Designing a minibinder against a phage transglycosylase

The target was a transglycosylase from an unclassified Caudoviricetes phage, possibly a single domain of the full protein.

Target sequence: MKRVKKTKLMTKKKNKLNNQPKKESTQTFKVNCDHCEHKFDLTSKQIISKHIEKGVEWRFFECPKCHYRFTTYVGNKEIENLIRFRNTCRAKMKQELQKGAAANQNTYHSYRIQDEQAGHKISGLMAKLKKEINIEKREKEWVSI

The site spanned a group of strands, including target F29, F61 and T72, and a helical region running from target R86 to K130. The binder was a helical protein of 63 residues.

Starting design: MSKEELFKIAKEFLAYDYIGDILIRQALKSAKSEDEFYQLLAFVFGEDYEDVKDFFEEREKER

A model of the two together, with the target as the first chain:
Amino acid sequence: MKRVKKTKLMTKKKNKLNNQPKKESTQTFKVNCDHCEHKFDLTSKQIISKHIEKGVEWRFFECPKCHYRFTTYVGNKEIENLIRFRNTCRAKMKQELQKGAAANQNTYHSYRIQDEQAGHKISGLMAKLKKEINIEKREKEWVSI
Amino acid sequence: MSKEELFKIAKEFLAYDYIGDILIRQALKSAKSEDEFYQLLAFVFGEDYEDVKDFFEEREKER
């Protein structure tokens, strides 16, 4: 049985401001640089987004010691559309699970497959895009010797 | 959930590759709870915390 958190759209809206942590404000993440072994604290302000030709967005953070850039996202319009499609699939899966024992397993499975297939497409498109923009050169652009 | 399960689910969420294995592993090592892990994933990869949390909870229900 699952207790239903399922009444929950209204509860979630009501509680959104009161119970949610302020995750956007001050979170830090301790990182070991895989390039030079330097240890540093990463904040969301250090995630940089650049737009490159052909509508490509590249997000990364930079090691403060060696200046190697660690990519966290590369995308274009097609990848963004697939991400939105995945979000739709995930919302449908969540709605189905919220039905508990009444859930339709075929409906859930269909959306799960579609989400997985879209993920595979994104992975292939990202790999191709990284080659097209020469991501490896960009990641090393400012590396100190 | 185990660290292996969390890692697998994180790779499914982020889209099937390769960008973040080391960062996911560092987040698993740094997090003191599953909820903190969701927060770190959302932060590092620019995702919405609620979306991350919902995805992992959904997988947990499937077990």

All structures and outcomes described here were computed, and none was measured. Each round made substitutions in the best design so far and was judged against it. Substitutions always refer to the binder, and target residues are marked as such.

1. The first round combined L23W and K61A. L23, in helix 2, lay against target F61 and T72, while K61, in helix 4, had no steady partner. The predicted effect was positive, and both were kept. W23 reached target V31, F61 and F70, whereas A61 made no lasting contact. The larger ring probably covered this hydrophobic strand surface better than leucine had.

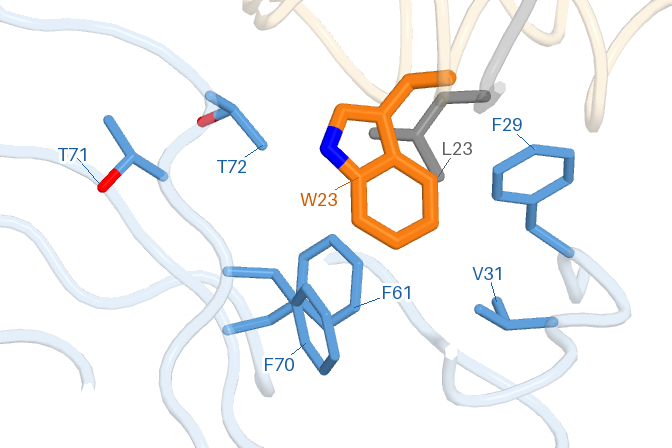
L23W beside target F29, V31, F61 and F70, with the old side chain gray, the new one orange and target residues blue. These views use one predicted model apiece and draw its polar contacts as dashes; the text counts only contacts that most of the models share.

2. Next came Q26R and E58M. Q26 touched target V31 and hydrogen-bonded to the backbone of target N32; E58, in helix 4, rested on target L97. The pair had a positive predicted effect and was carried forward. R26 kept the hydrogen bond and added a salt bridge to target D34, while M58 spread across target M93, K94 and L97. Either a matched charge or better nonpolar packing could explain the gain.

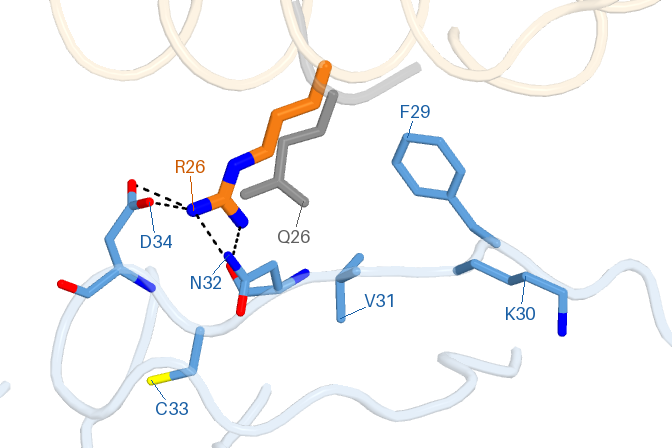
Q26R with target V31, N32 and D34.

3. D17A and D54Y replaced two aspartates: D17, in the loop after helix 1, formed a salt bridge with target K130, and D54 formed one with target K94. The predicted effect was negative. A17 only grazed the target, and Y54 lay against target K94 without pairing with its charge. Losing the salt bridges was the likely cost.

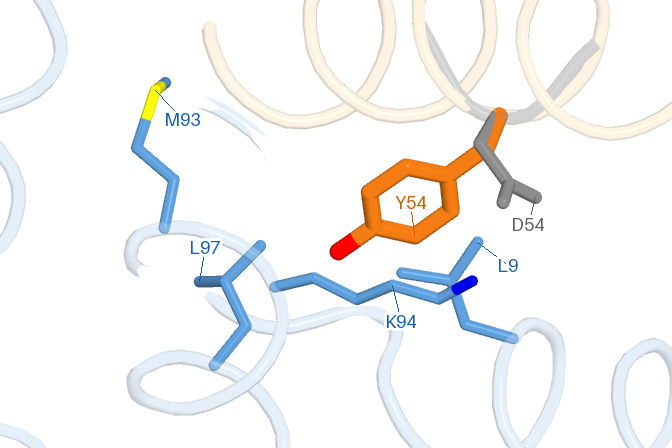
D54Y near target M93, K94 and L97, with the old binder laid onto the new pose.

4. This round joined Y16S, F43W and E62Q. Y16 sat against target Y73 and M126, F43 covered target F29 and L42 to S44, and E62 bonded to target Y108 and R112. Here the predicted effect was strongly negative. The pose shifted, S16 lost the tyrosine's packing, and Q62 merely leaned on target Y108. W43 kept the old partners, so suspicion fell mainly on the other two substitutions.

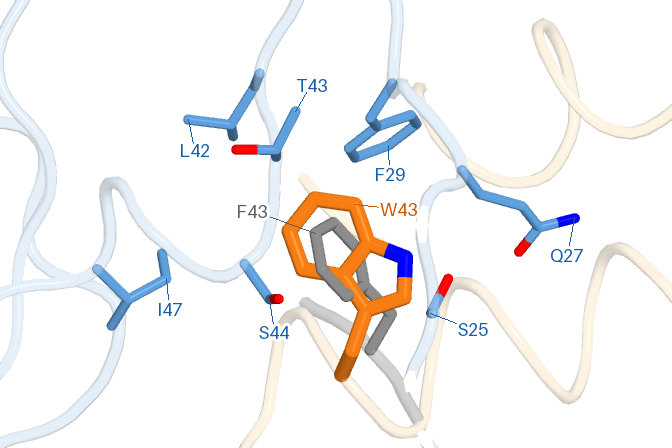
F43W with target F29, L42, T43 and S44.

5. I19E, W23L and M58I were tested together. I19 brushed target T71 and K130, W23 covered target F29, V31, F61 and F70, and M58 spanned target M93, K94 and L97. The result was a negative predicted effect. L23 held only target T72, and I58 only target L97. E19 paired with target K130 but sat near the like charge of target E139. Reduced hydrophobic coverage was a plausible cause.

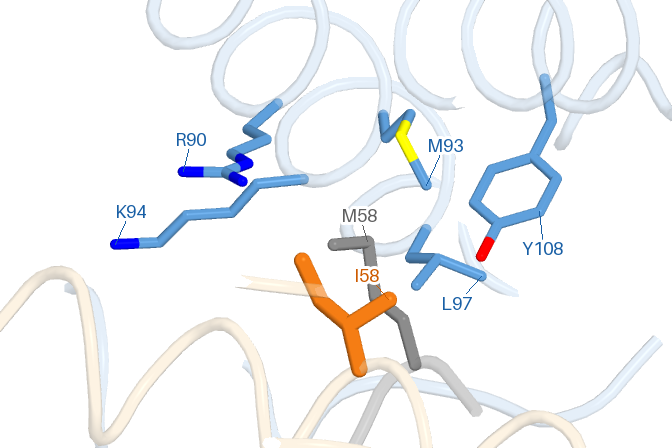
M58I with target M93, K94 and L97.

6. W23Y, R26W and F43T all faced the strands, where W23 filled the hydrophobic patch, R26 bonded to target N32 and D34, and F43 lay over target F29. The predicted effect came out negative. Y23 reached only target F61 and T72. W26 picked up target V31 and F61 but gave up the polar bonds, and T43 retreated to target S25 and S44. Rearranging the aromatic rings apparently did not repay these losses.

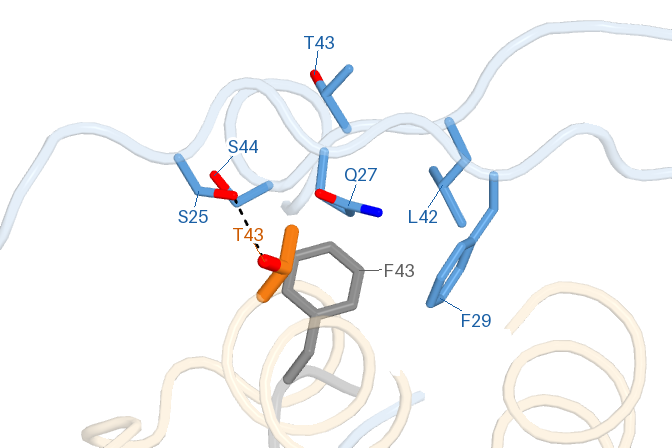
F43T with target S25, F29 and S44.

7. V44E and M58E put acids where V44 had touched target F29 and M58 had covered target M93, K94 and L97. The predicted effect was strongly negative. No reliable pose emerged, so contacts could not be read. Burying charge against nonpolar surface is costly, and since the starting design had held a pose with E58, V44E was a particular suspect.

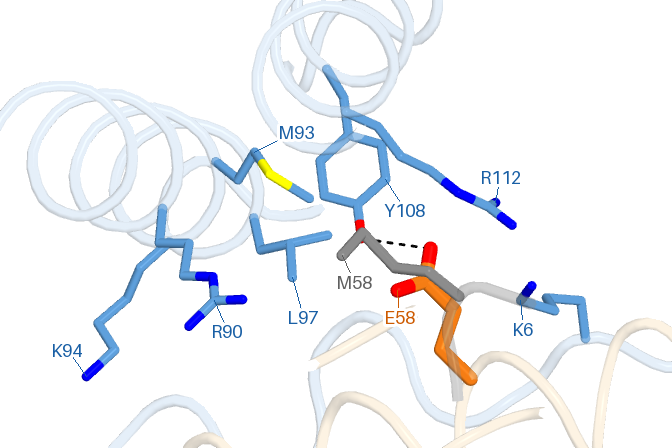
M58E with target M93, K94 and L97.

8. The substitutions were A15S, F45Q and E62T. A15 sat against target G119, F45 skimmed target R59 and T72, and E62 engaged target Y108 and R112. Together they had a negative predicted effect. S15 and Q45 made only faint contact. T62 still hydrogen-bonded to target Y108 and touched target L97, but the salt bridge to target R112 was gone, which may have contributed.

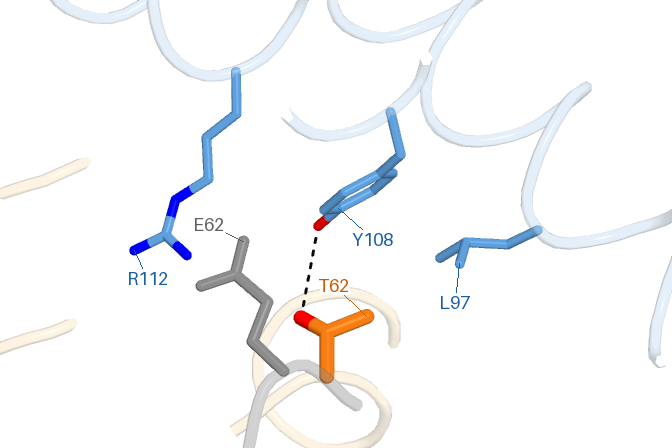
E62T with target L97, Y108 and R112.

9. L14D changed a helix 1 residue that grazed target R86, and L40Y a helix 3 residue resting on target F29. The predicted effect was negative. Both kept their partners, yet binder F13 lost its backbone bond to target R90, and binder Y16 left target Y73 and M126. The harm may have been indirect, through a disturbed helix end and loop.

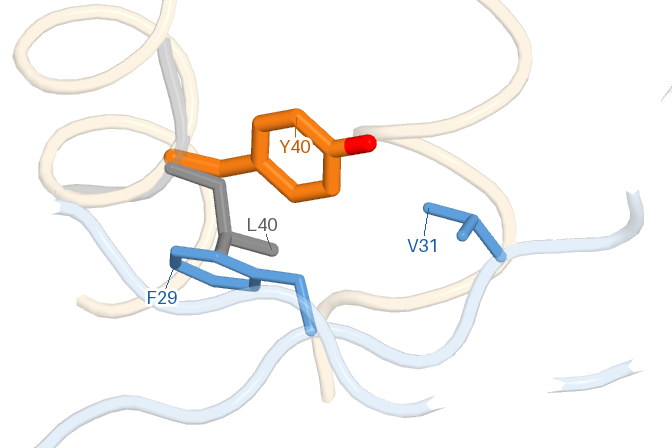
L40Y near target F29 and V31, with the old binder laid onto the new pose.

10. E12K came with I22L and A27V. E12 bonded to target R86 through its backbone and lay near the like charge of target E116; I22 and A27 lightly touched target D34 and F29, respectively. The predicted effect was neutral, and none was kept. K12 preserved the backbone bond, L22 stayed marginal, and V27 settled against target F29. Relieving the apparent repulsion brought no net benefit in this combination.

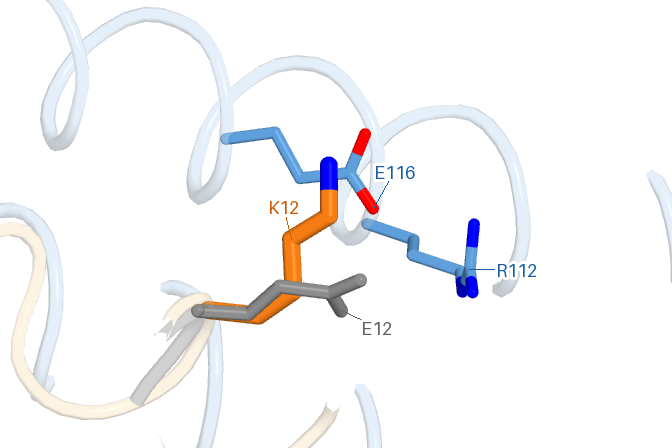
E12K with target R112 and E116.

11. D17M, A27M and M58Y altered the salt bridge to target K130, the light contact with target F29, and the packing across target M93, K94 and L97. The prediction showed a negative effect. M27 reached target F29, but M17 had no steady partner and Y58 only brushed target Y108. A rigid ring seemed unable to follow the surface as methionine had.

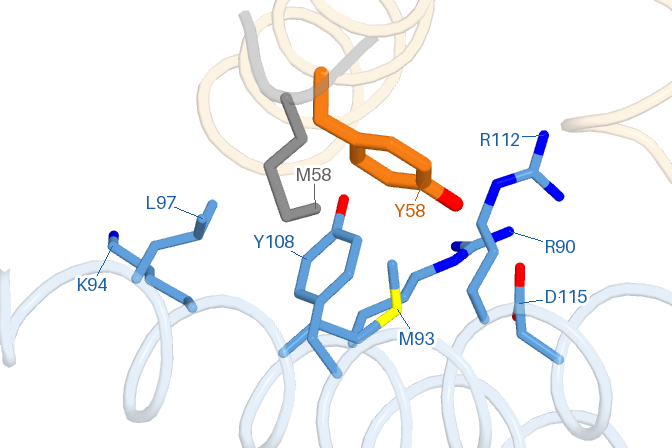
M58Y with target M93, K94, L97 and Y108.

12. Then came A27S, Q39F and A61E. A27 and Q39 grazed target F29 and Q27, respectively, and A61 had no steady contact. The predicted effect was neutral, so the best design so far stood. In a shifted pose, S27 bonded to the backbone of target K30, F39 lay against target Q27, and E61 skimmed target L97. Losses elsewhere, including binder D17's salt bridge, may have cancelled these gains.

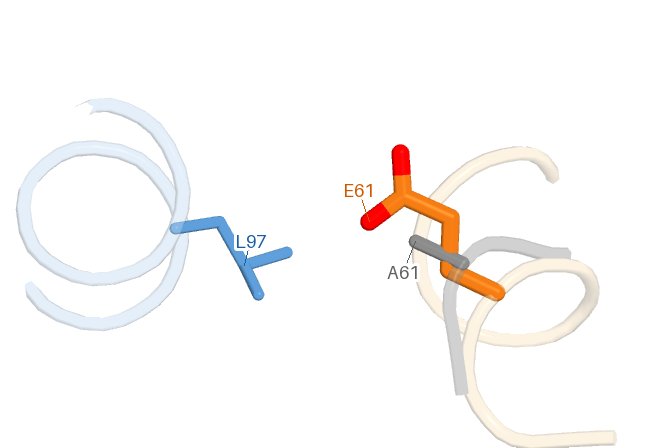
A61E beside target L97.

13. E12N and A27F revisited the backbone bond to target R86 and the slight contact with target F29. Their predicted effect was neither positive nor negative, and they were dropped. N12 kept the bond. F27 found no steady partner, and binder W23, S30 and V44 lost target F29. The contacts did not explain why this carried no clear penalty.

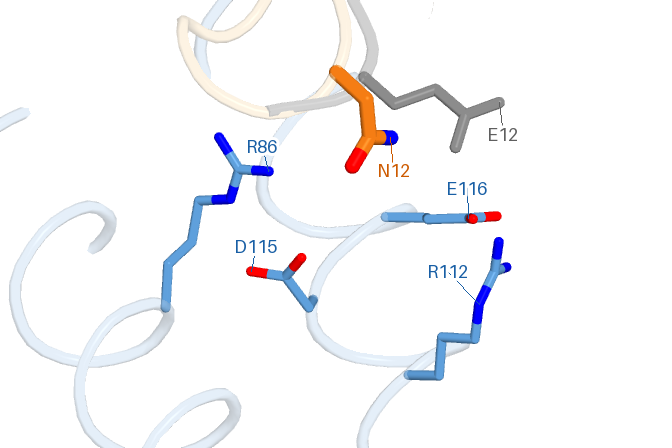
E12N with target R86, R112 and E116.

14. F13Y was paired with Q39R. F13 lay against target R90 and made backbone bonds to target R86 and R90, while Q39 grazed target Q27. The predicted effect was negligible, and neither was retained. The contacts stayed the same, as one might expect when a ring is conserved and the hydrogen bonds come from the backbone.

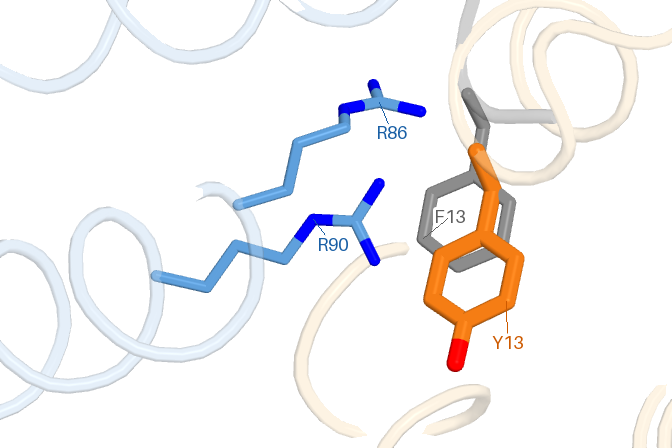
F13Y with target R86 and R90.

15. F13Y returned with Y16D and E62R. F13 rested on target R90, Y16 on target Y73 and M126, and E62 on target Y108 and R112. This time the predicted effect was negative. The pose moved, D16 made only glancing contacts, and R62 traded the salt bridge for a hydrogen bond to target Q105. Y13 again kept its partners, pointing to the lost ring or the reversed charge.

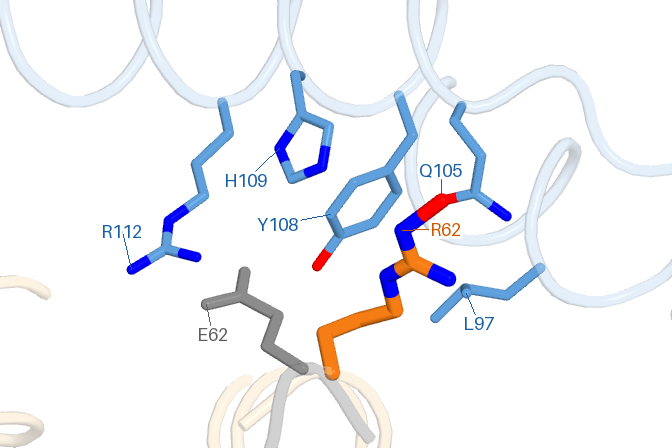
E62R with target L97, Q105, Y108 and R112.

16. I19M, R26Q and M58E replaced a light contact with target T71 and K130, the bonds to target N32 and D34, and the packing along target M93 to L97. A strongly negative effect was predicted. The pose shifted, M19 and Q26 hardly engaged, and E58 held only target L97. Undoing both substitutions from round 2 probably weakened the strand and helix contacts at once.

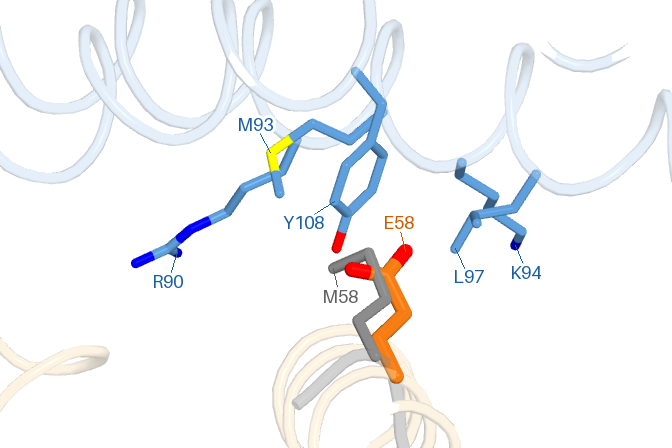
M58E with target M93, K94 and L97.

17. E12D and F55M changed the residue whose backbone bonded to target R86 and a helix 4 ring lying against target R90. The predicted effect was negative. Both contacts survived, although binder Y16 moved from target Y73 toward target R86, G119 and I122. The contacts offered no clear explanation.

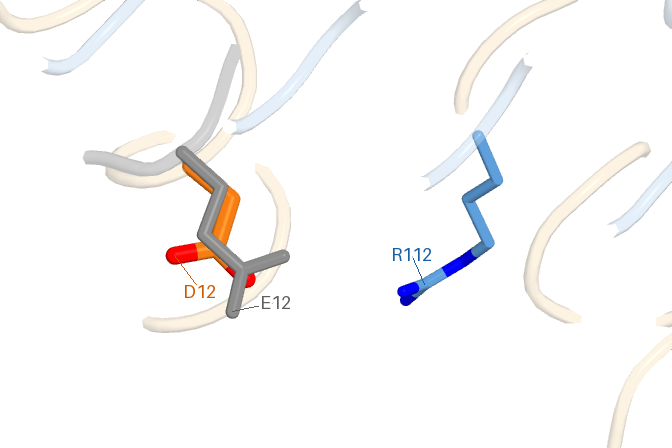
E12D near target R112.

18. A27I, Q39K and F43M lay on the strand side. A27 and Q39 grazed target F29 and Q27, respectively, and F43 covered target F29 and L42 to S44. The predicted effect was positive, and all were carried forward. I27 now pressed against target F29 and K39 against target Q27, while M43 kept target L42 to S44. Binder A15 also gained a backbone bond to target S123. Packing around target F29 may have been better shared, though no substitution was isolated.

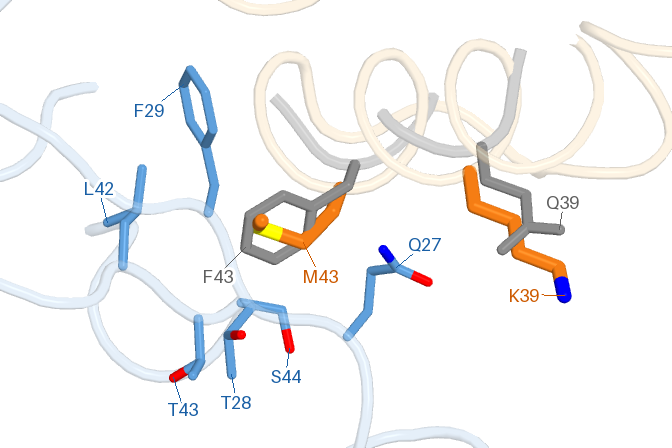
F43M and Q39K with target Q27, F29, L42, T43 and S44.

19. A15S, I19E and S30Q were combined. A15 touched target G119 and bonded to the backbone of target S123, I19 lay against target T71 and K130, and S30 against target F29. The set had a positive predicted effect and was kept. S15 added a hydrogen bond to target R86, E19 paired with target K130, and Q30 bonded to the backbone of target K30. Binder L14 and Y16 gained backbone bonds too, suggesting a better-seated loop. A15S and I19E had each appeared in a losing round, so their value probably depended on the accompanying substitutions.

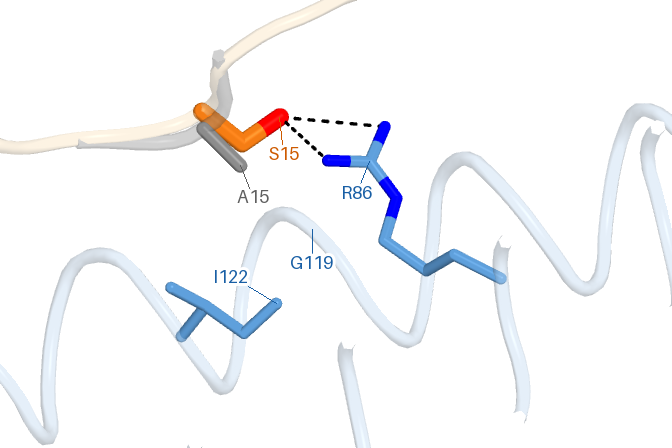
A15S with target R86, G119 and I122.

The design from round 19 was the best overall. It was predicted to be far better than the start, with a confidently modelled interface.

Final design: MSKEELFKIAKEFLSYDYEGDIWIRRILKQAKSEDEFYKLLAMVFGEDYEDVKDFFEMREAER

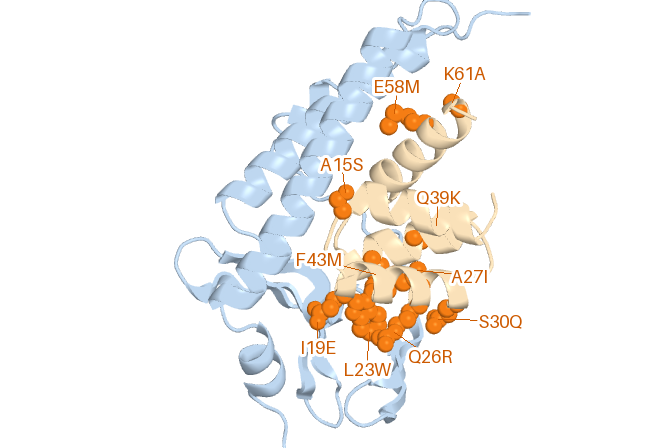
The final complex, with the target pale blue, the binder pale orange and side chains that differ from the start as orange spheres.

The predictions favored hydrophobic cover on the target's strands: binder W23 over target F29, V31, F61 and F70, with binder I27, L40 and V44 around target F29 and binder M43 alongside. On the target's helices, they favored a flexible nonpolar side chain at binder position 58, across target M93, K94 and L97, and an aromatic ring at position 16, against target Y73 and M126.

Around these patches, the favored designs matched charges, with binder D17 and E19 at target K130, D54 at target K94, E62 at target R112 and R26 at target D34. Binder residues 12 to 16 supplied backbone bonds to target R86, R90 and S123, and position 12 tolerated lysine or asparagine. Although substitutions were always tested in groups, the predictions argued against acids at binder positions 44 and 58, smaller side chains at 16 and 23, branched or aromatic replacements for M58, and removing the salt bridges at 17, 26, 54 and 62.